The target is large ribosomal subunit protein bL17 from Francisella tularensis subsp. holarctica.

Target sequence: MRHRKQGRKFGRTSSHRKAMFKNMSASLINHELIKTTLPKAKELRTIVEPLVTLAKREHKLRQELDTNSNEFKAQSVALRRQAFDFLRNKAAVTKLFEEFGARYAERAGGYTRILKCGYRFGDKAPMAFIELVDRPQVEEAADEE

Starting minibinder sequence: DEEFEMRPLELEYRGFRFARRNGVRVSQRRANKYLAKFRNGMSFADAYREWMAYLRQQVAENPDAPPLADADEDGADEDDDQ

A model of the two together, with the target as the first chain:
């Protein structure tokens, strides 16, 4: 007990954290808006924005190569494999590549937005929303300004 | 799974975003009031309309207030030394 170094305890904590962020990343991609703690939202940004970059790269390849060519197919598979190796969620990978690549093609970066929303009752954890910018919205409700 | 109810989440988010962009602070307790109306059977459109009516009134009472800082949209807010 006297030297609980980073061995087993840190390794198990790291595994739970990786699983949590994998699930949260898939949820953000699938729902495009989630609420979480501010530190988790900031970490999610660092994870999800590189994934969007992979999708943008495939979108650019669709413009540069014949999509029936072996060159395109090989590069597309490699990019989707990179995303799947982290997400382990087929629906999230599909949405990432089929929707986000085109959506953010002309955006240089900053595909997510974090908005503070106060503190969680009880434990005072700072809370935030994180969303994909330019996500689809319910138009009829948004126009009441 | 229950943590990701999109309709209540969207209602809540729109209010906080509008308020912060217009320099109005909104407590979670206030937001929960309108969430409760929606969850108790008020339509999304009506709950949103009431929520926004409250927020627009708060903005009108403080028309020159600067936007509230957001942690992420203020990524360079801690230093300005060049």

Every structure and binding outcome described here is a computational prediction, not a measurement.

## Step 1: position 48

Tyr48Phe, in the binder's third helix, raises predicted affinity and enters the parent sequence. Tyrosine grazes target Ala141, Ala142 and Glu144, and phenylalanine only Glu144, which does little to explain the gain. Elsewhere, binder Gln28 gains a hydrogen bond to the target's Cys117 backbone, while binder Arg17 loses its salt bridge to Glu131.

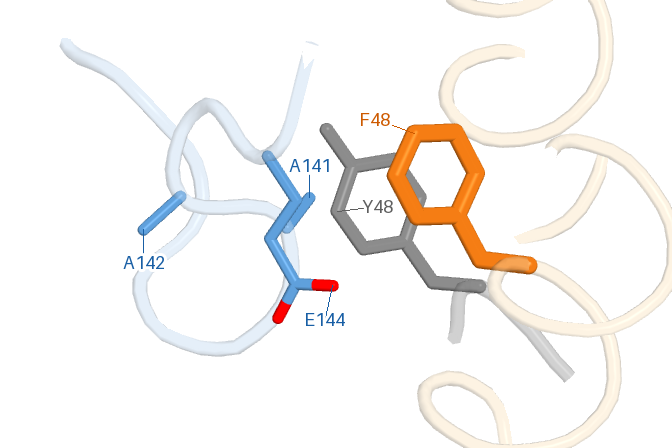
Tyr48Phe, with the old side chain gray, the new one orange, and target Ala141, Ala142 and Glu144 blue. The close-ups each come from a single predicted structure, whose polar contacts are dashed; only those that persist from model to model count as bonds in the text.

## Step 2: positions 7, 25 and 48

With Arg7Leu, Arg25Lys and Phe48Leu, predicted affinity rises slightly, and all three are kept. In the first helix, position 7 trades a salt bridge with target Glu140 for light contact with Val138, Glu139 and Glu140. Neither Lys25, in a loop, nor Leu48 holds a contact, though binder Arg29 now meets target Phe121. No single substitution can be credited.

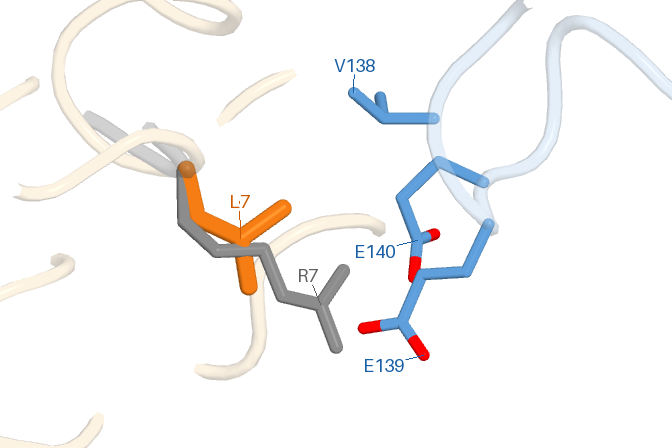
Arg7Leu beside target Val138, Glu139 and Glu140.

## Step 3: positions 7, 32 and 80

Leu7Arg, Asn32Asp and Asp80Glu together are predicted to be harmful and are dropped. The restored arginine only brushes target Glu140, without its earlier salt bridge. Position 32 stays off the interface, and Glu80, in the binder's tail, lies against target Tyr119. The cost may be indirect: binder Leu9 leaves target Lys35, and binder Gln28 loses its bond to Cys117.

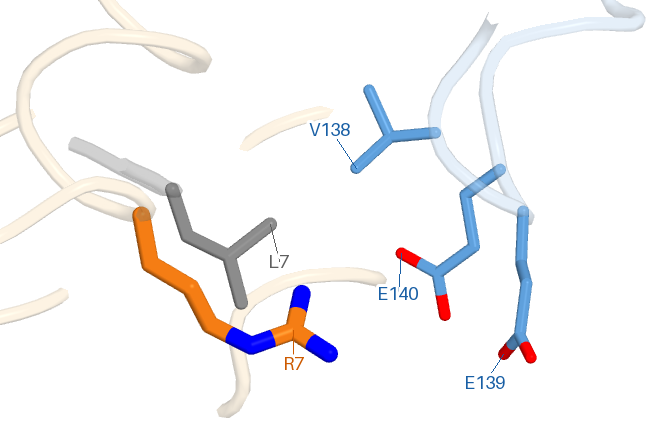
Leu7Arg near target Val138, Glu139 and Glu140.

## Step 4: positions 8 and 68

Pro8Ala with Leu68Gly raises predicted affinity, and both carry forward. Neither position has a lasting target contact before or after. The binder shifts, bringing its Glu2 and Met6 onto target His31 in place of its Phe4. Removing a proline may steady the first helix, but that cannot be separated from the loop substitution.

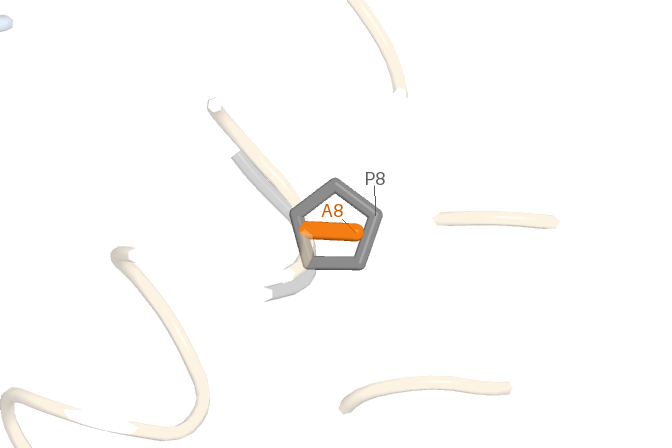
Pro8Ala, with no target residue close enough to draw.

## Step 5: position 59

Val59Ile leaves predicted affinity about level, so the parent sequence stands. Neither side chain engages the target from this third-helix site. A shift brings binder Leu48 against target Ala141 and Glu144 without evident benefit.

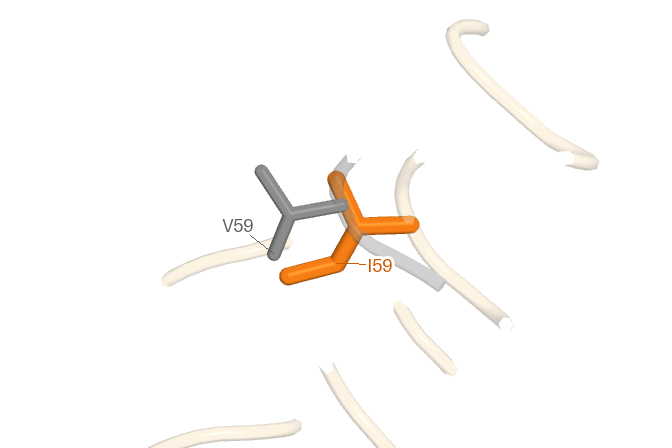
Val59Ile, with no target residue nearby to show.

## Step 6: position 28

Gln28Asp, in the second helix, lowers predicted affinity and is discarded. Glutamine hydrogen-bonds to target Lys35, whereas aspartate, in a shifted pose, only skims Cys117 and Tyr119. Although its charge complements lysine, the shorter side chain probably lacks the reach.

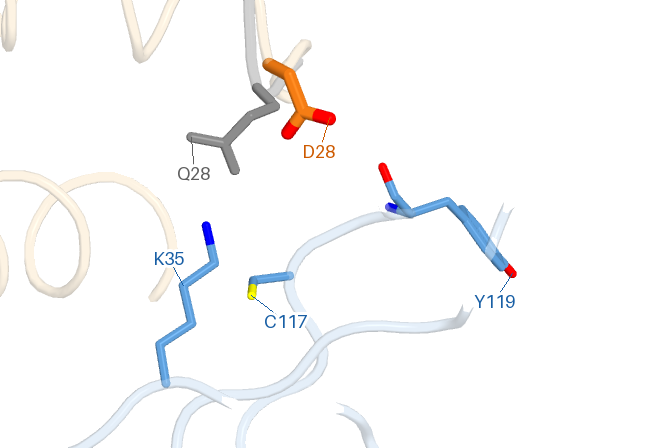
Gln28Asp with target Lys35, Cys117 and Tyr119.

## Step 7: positions 16 and 47

Phe16Tyr with Ala47Val is predicted to be harmless but no better, and is not kept. In the first helix, tyrosine preserves the ring's packing against target Cys117 and Phe129 and adds Gly118, suggesting that either ring fits. Position 47 remains out of steady contact.

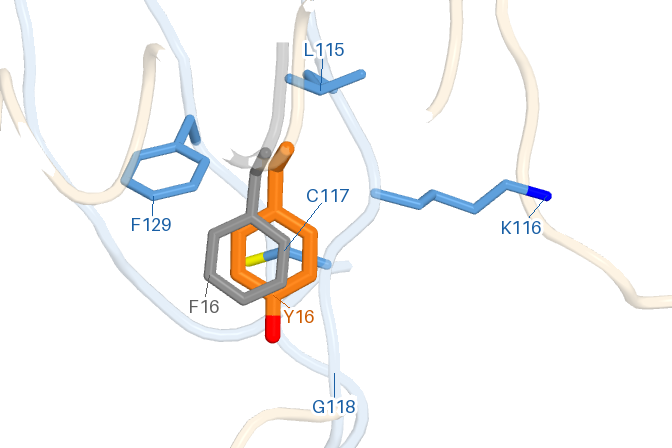
Phe16Tyr among target Leu115, Lys116, Cys117, Gly118 and Phe129.

## Step 8: positions 7, 44 and 76

After Leu7Ile, Phe44Arg and Ala76Trp, predicted affinity falls slightly, and the parent sequence stays. Position 7 loses its faint contacts, and position 44 replaces packing on target Glu139 with salt bridges to Glu139 and Glu140. In the binder's tail, Trp76 covers target Arg113, Ile114 and Leu115. These additions may be offset as the pose moves, parting binder Glu2 from its hydrogen bond to target His31 and binder Glu10 from Val138.

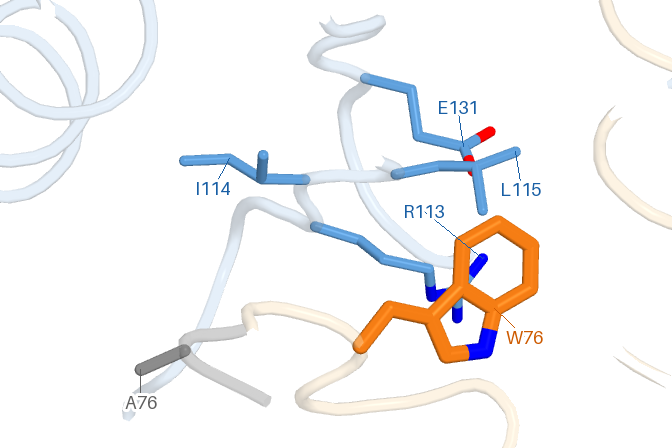
Ala76Trp by target Arg113, Ile114, Leu115 and Glu131, with the old binder overlaid on the new pose.

## Step 9: positions 2 and 72

Glu2Arg and Asp72Ala make little difference to predicted affinity and are not adopted. Arginine packs against and hydrogen-bonds to target His31 as glutamate does, so charge seems unimportant at position 2. Loop position 72 gives up only a glancing contact with target Arg113.

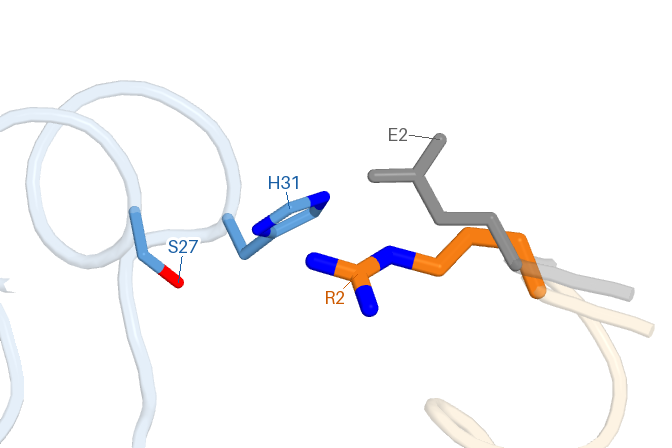
Glu2Arg next to target Ser27 and His31.

## Step 10: positions 76 and 80

With Ala76Val and Asp80Glu, predicted affinity holds steady, and the parent sequence is unchanged. Position 76 stays at the edge of contact. Position 80 moves its salt bridge from target Lys116 to Arg113 and also rests against target Arg45 and Thr112. The acidic tail appears able to exchange one basic partner for another.

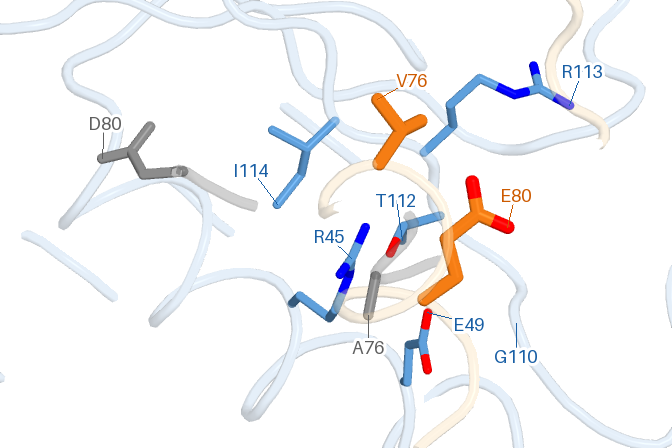
Asp80Glu and Ala76Val near target Arg45, Thr112, Arg113 and Ile114, with the old binder overlaid on the new pose.

## Step 11: positions 12 and 79

Glu12Trp with Asp79Glu makes predicted affinity fall sharply, and both are dropped. In the first helix, tryptophan still lies against target Lys35 and Phe129 but cannot make glutamate's salt bridge to Lys35. The tail's Glu79 gains a bridge to target Lys42 in the shifted pose. Replacing the charge partner of Lys35 with a bulky ring is the likelier cause, though it is not tested alone.

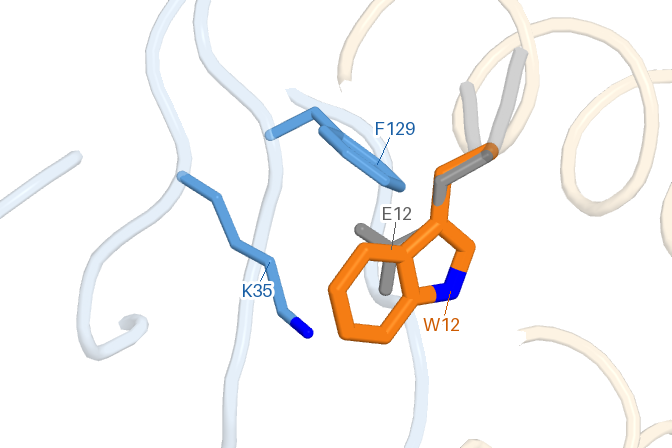
Glu12Trp against target Lys35 and Phe129.

## Step 12: positions 45 and 49

Ala45Arg and Arg49Asn, both in the third helix, are predicted to be neutral together and are left out. Binder Arg45 gains a hydrogen bond to the target's Glu140 backbone, while position 49 loses a marginal contact with Glu144. The effects may be small or may cancel.

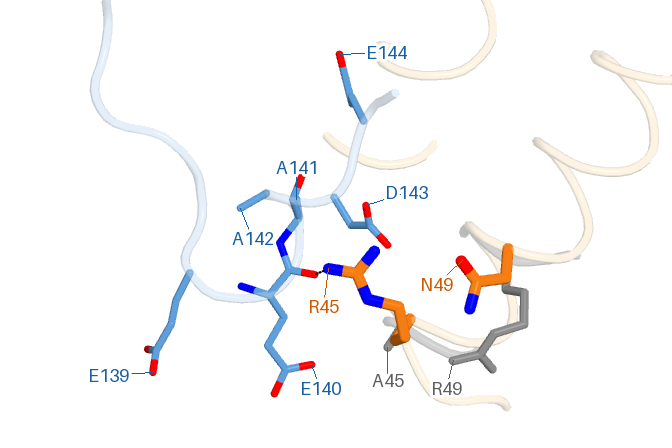
Ala45Arg and Arg49Asn along target Glu139 through Glu144.

## Step 13: positions 79 and 80

Asp79Glu and Asp80Glu leave predicted affinity essentially unchanged and are not retained. Glu80 keeps the salt bridge to target Lys116, which Glu79 just reaches. The tail's tolerance of longer acids points further toward Glu12Trp as the problem in step 11.

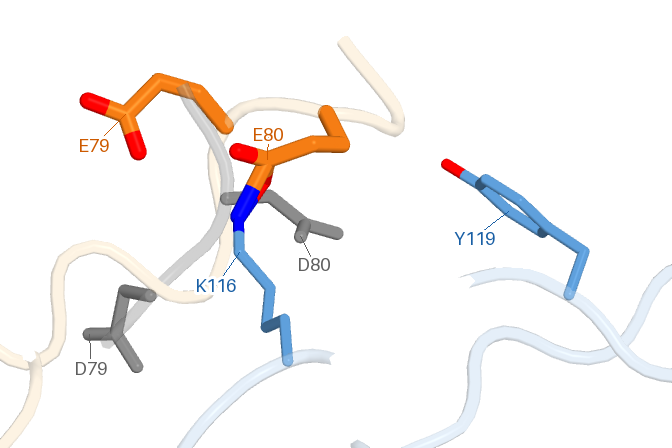
Asp79Glu and Asp80Glu by target Lys116 and Tyr119, with the old binder overlaid on the new pose.

## Step 14: position 49

Arg49Asp is predicted to be harmful and is rejected. Arginine lightly contacts target Glu144, whereas aspartate puts a negative charge near Glu145. Repulsion from the target's acidic C-terminus is a plausible cause, since uncharged asparagine is tolerated here in step 12.

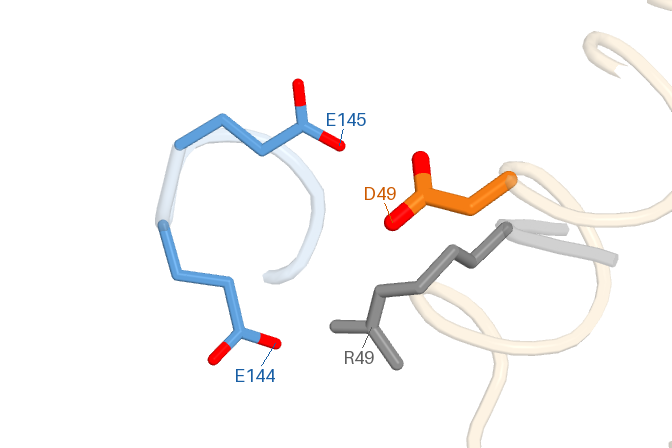
Arg49Asp near target Glu144 and Glu145.

## Step 15: positions 17 and 79

With Arg17Phe and Asp79Glu, predicted affinity falls, so the parent sequence remains. Position 17, in the first helix, exchanges a salt bridge with target Glu145 for packing against Leu115, and Glu79 merely grazes target Tyr119. Given step 13, losing the arginine is the more probable cost.

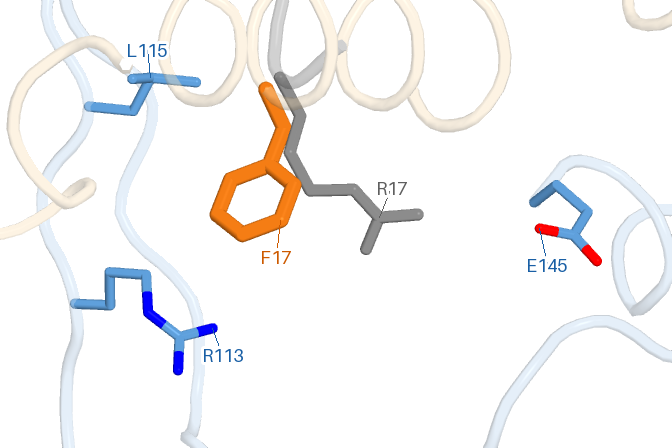
Arg17Phe with target Arg113, Leu115 and Glu145.

## Step 16: positions 6, 44 and 75

The combination of Met6Leu, Phe44Asn and Gly75Gln lowers predicted affinity and is set aside. Leu6 keeps methionine's contact with target His31. Asn44 loses the ring's packing on target Glu139, and Gln75 loses glycine's backbone-to-backbone hydrogen bond with target Thr112. Either loss could matter.

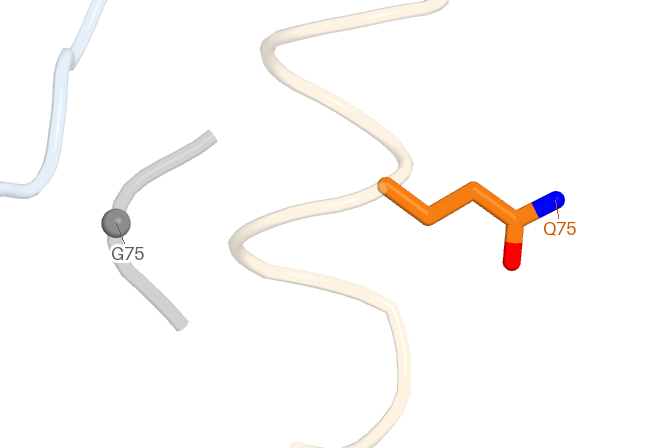
Gly75Gln, with the old binder overlaid on the new pose and no target residue close enough to draw.

## Step 17: positions 16 and 45

Phe16Tyr with Ala45Lys is predicted to be helpful, and both are kept. Tyr16 retains the packing on target Cys117 and Phe129 and adds a hydrogen bond to the Cys117 backbone. Where alanine has no steady contact, Lys45 brings a positive charge lightly against target Glu140 and Glu144. Both are plausible contributors, but neither is isolated: step 7 has Tyr16 without this bond or a gain, and step 12 has a basic residue at 45, also without a gain.

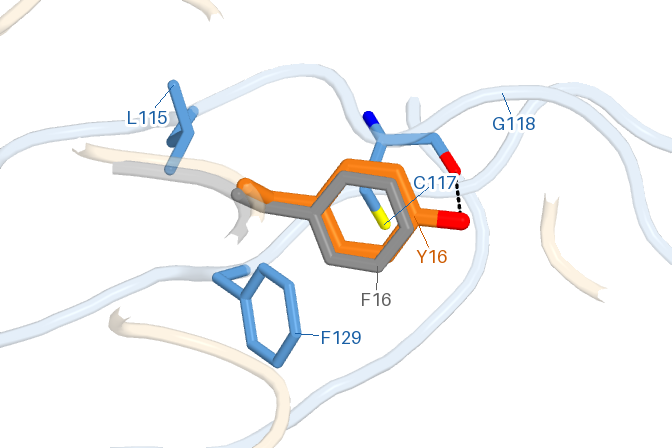
Phe16Tyr beside target Leu115, Cys117, Gly118 and Phe129.

## The resulting design

The best design comes from step 17, with predicted affinity far above the start and a confidently modelled interface. It carries Arg7Leu, Pro8Ala, Phe16Tyr, Arg25Lys, Ala45Lys, Tyr48Leu and Leu68Gly.

Final sequence: DEEFEMLALELEYRGYRFARRNGVKVSQRRANKYLAKFRNGMSFKDALREWMAYLRQQVAENPDAPPGADADEDGADEDDDQ

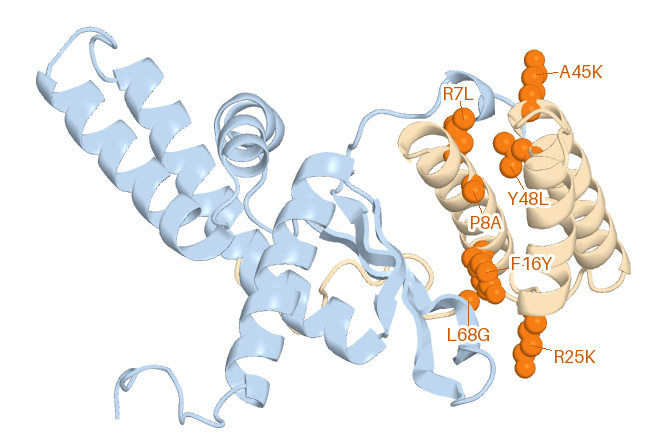
The whole final complex, with the target pale blue, the binder pale orange and side chains that differ from the start as orange spheres.

## What the predictions favor

The binder's first helix carries the core of the modelled interface. Its Leu9 and Tyr13 cover the target's hydrophobic surface around Leu33 and Phe129, Tyr13 hydrogen-bonds to target Glu131, and binder Glu10 pairs with Arg135, though none of these three is varied. The predictions favor an aromatic ring at binder position 16, and glutamate at 12 and glutamine at 28 to engage target Lys35. A first helix free of proline at 8 may also help.

Toward the target's acidic C-terminus, the favored design presents basic side chains at binder positions 17, 21, 45 and 49, with hydrophobic packing from 7, 18, 44, 48 and 52. Position 2 accepts either charge, and conservative changes at 59, 79 and 80 appear to matter little.

The predictions argue most directly against aspartate at binder positions 28 and 49. On the weaker evidence of combined substitutions, they also disfavor tryptophan at 12, phenylalanine at 17, and giving up Phe44 or Gly75 for polar side chains.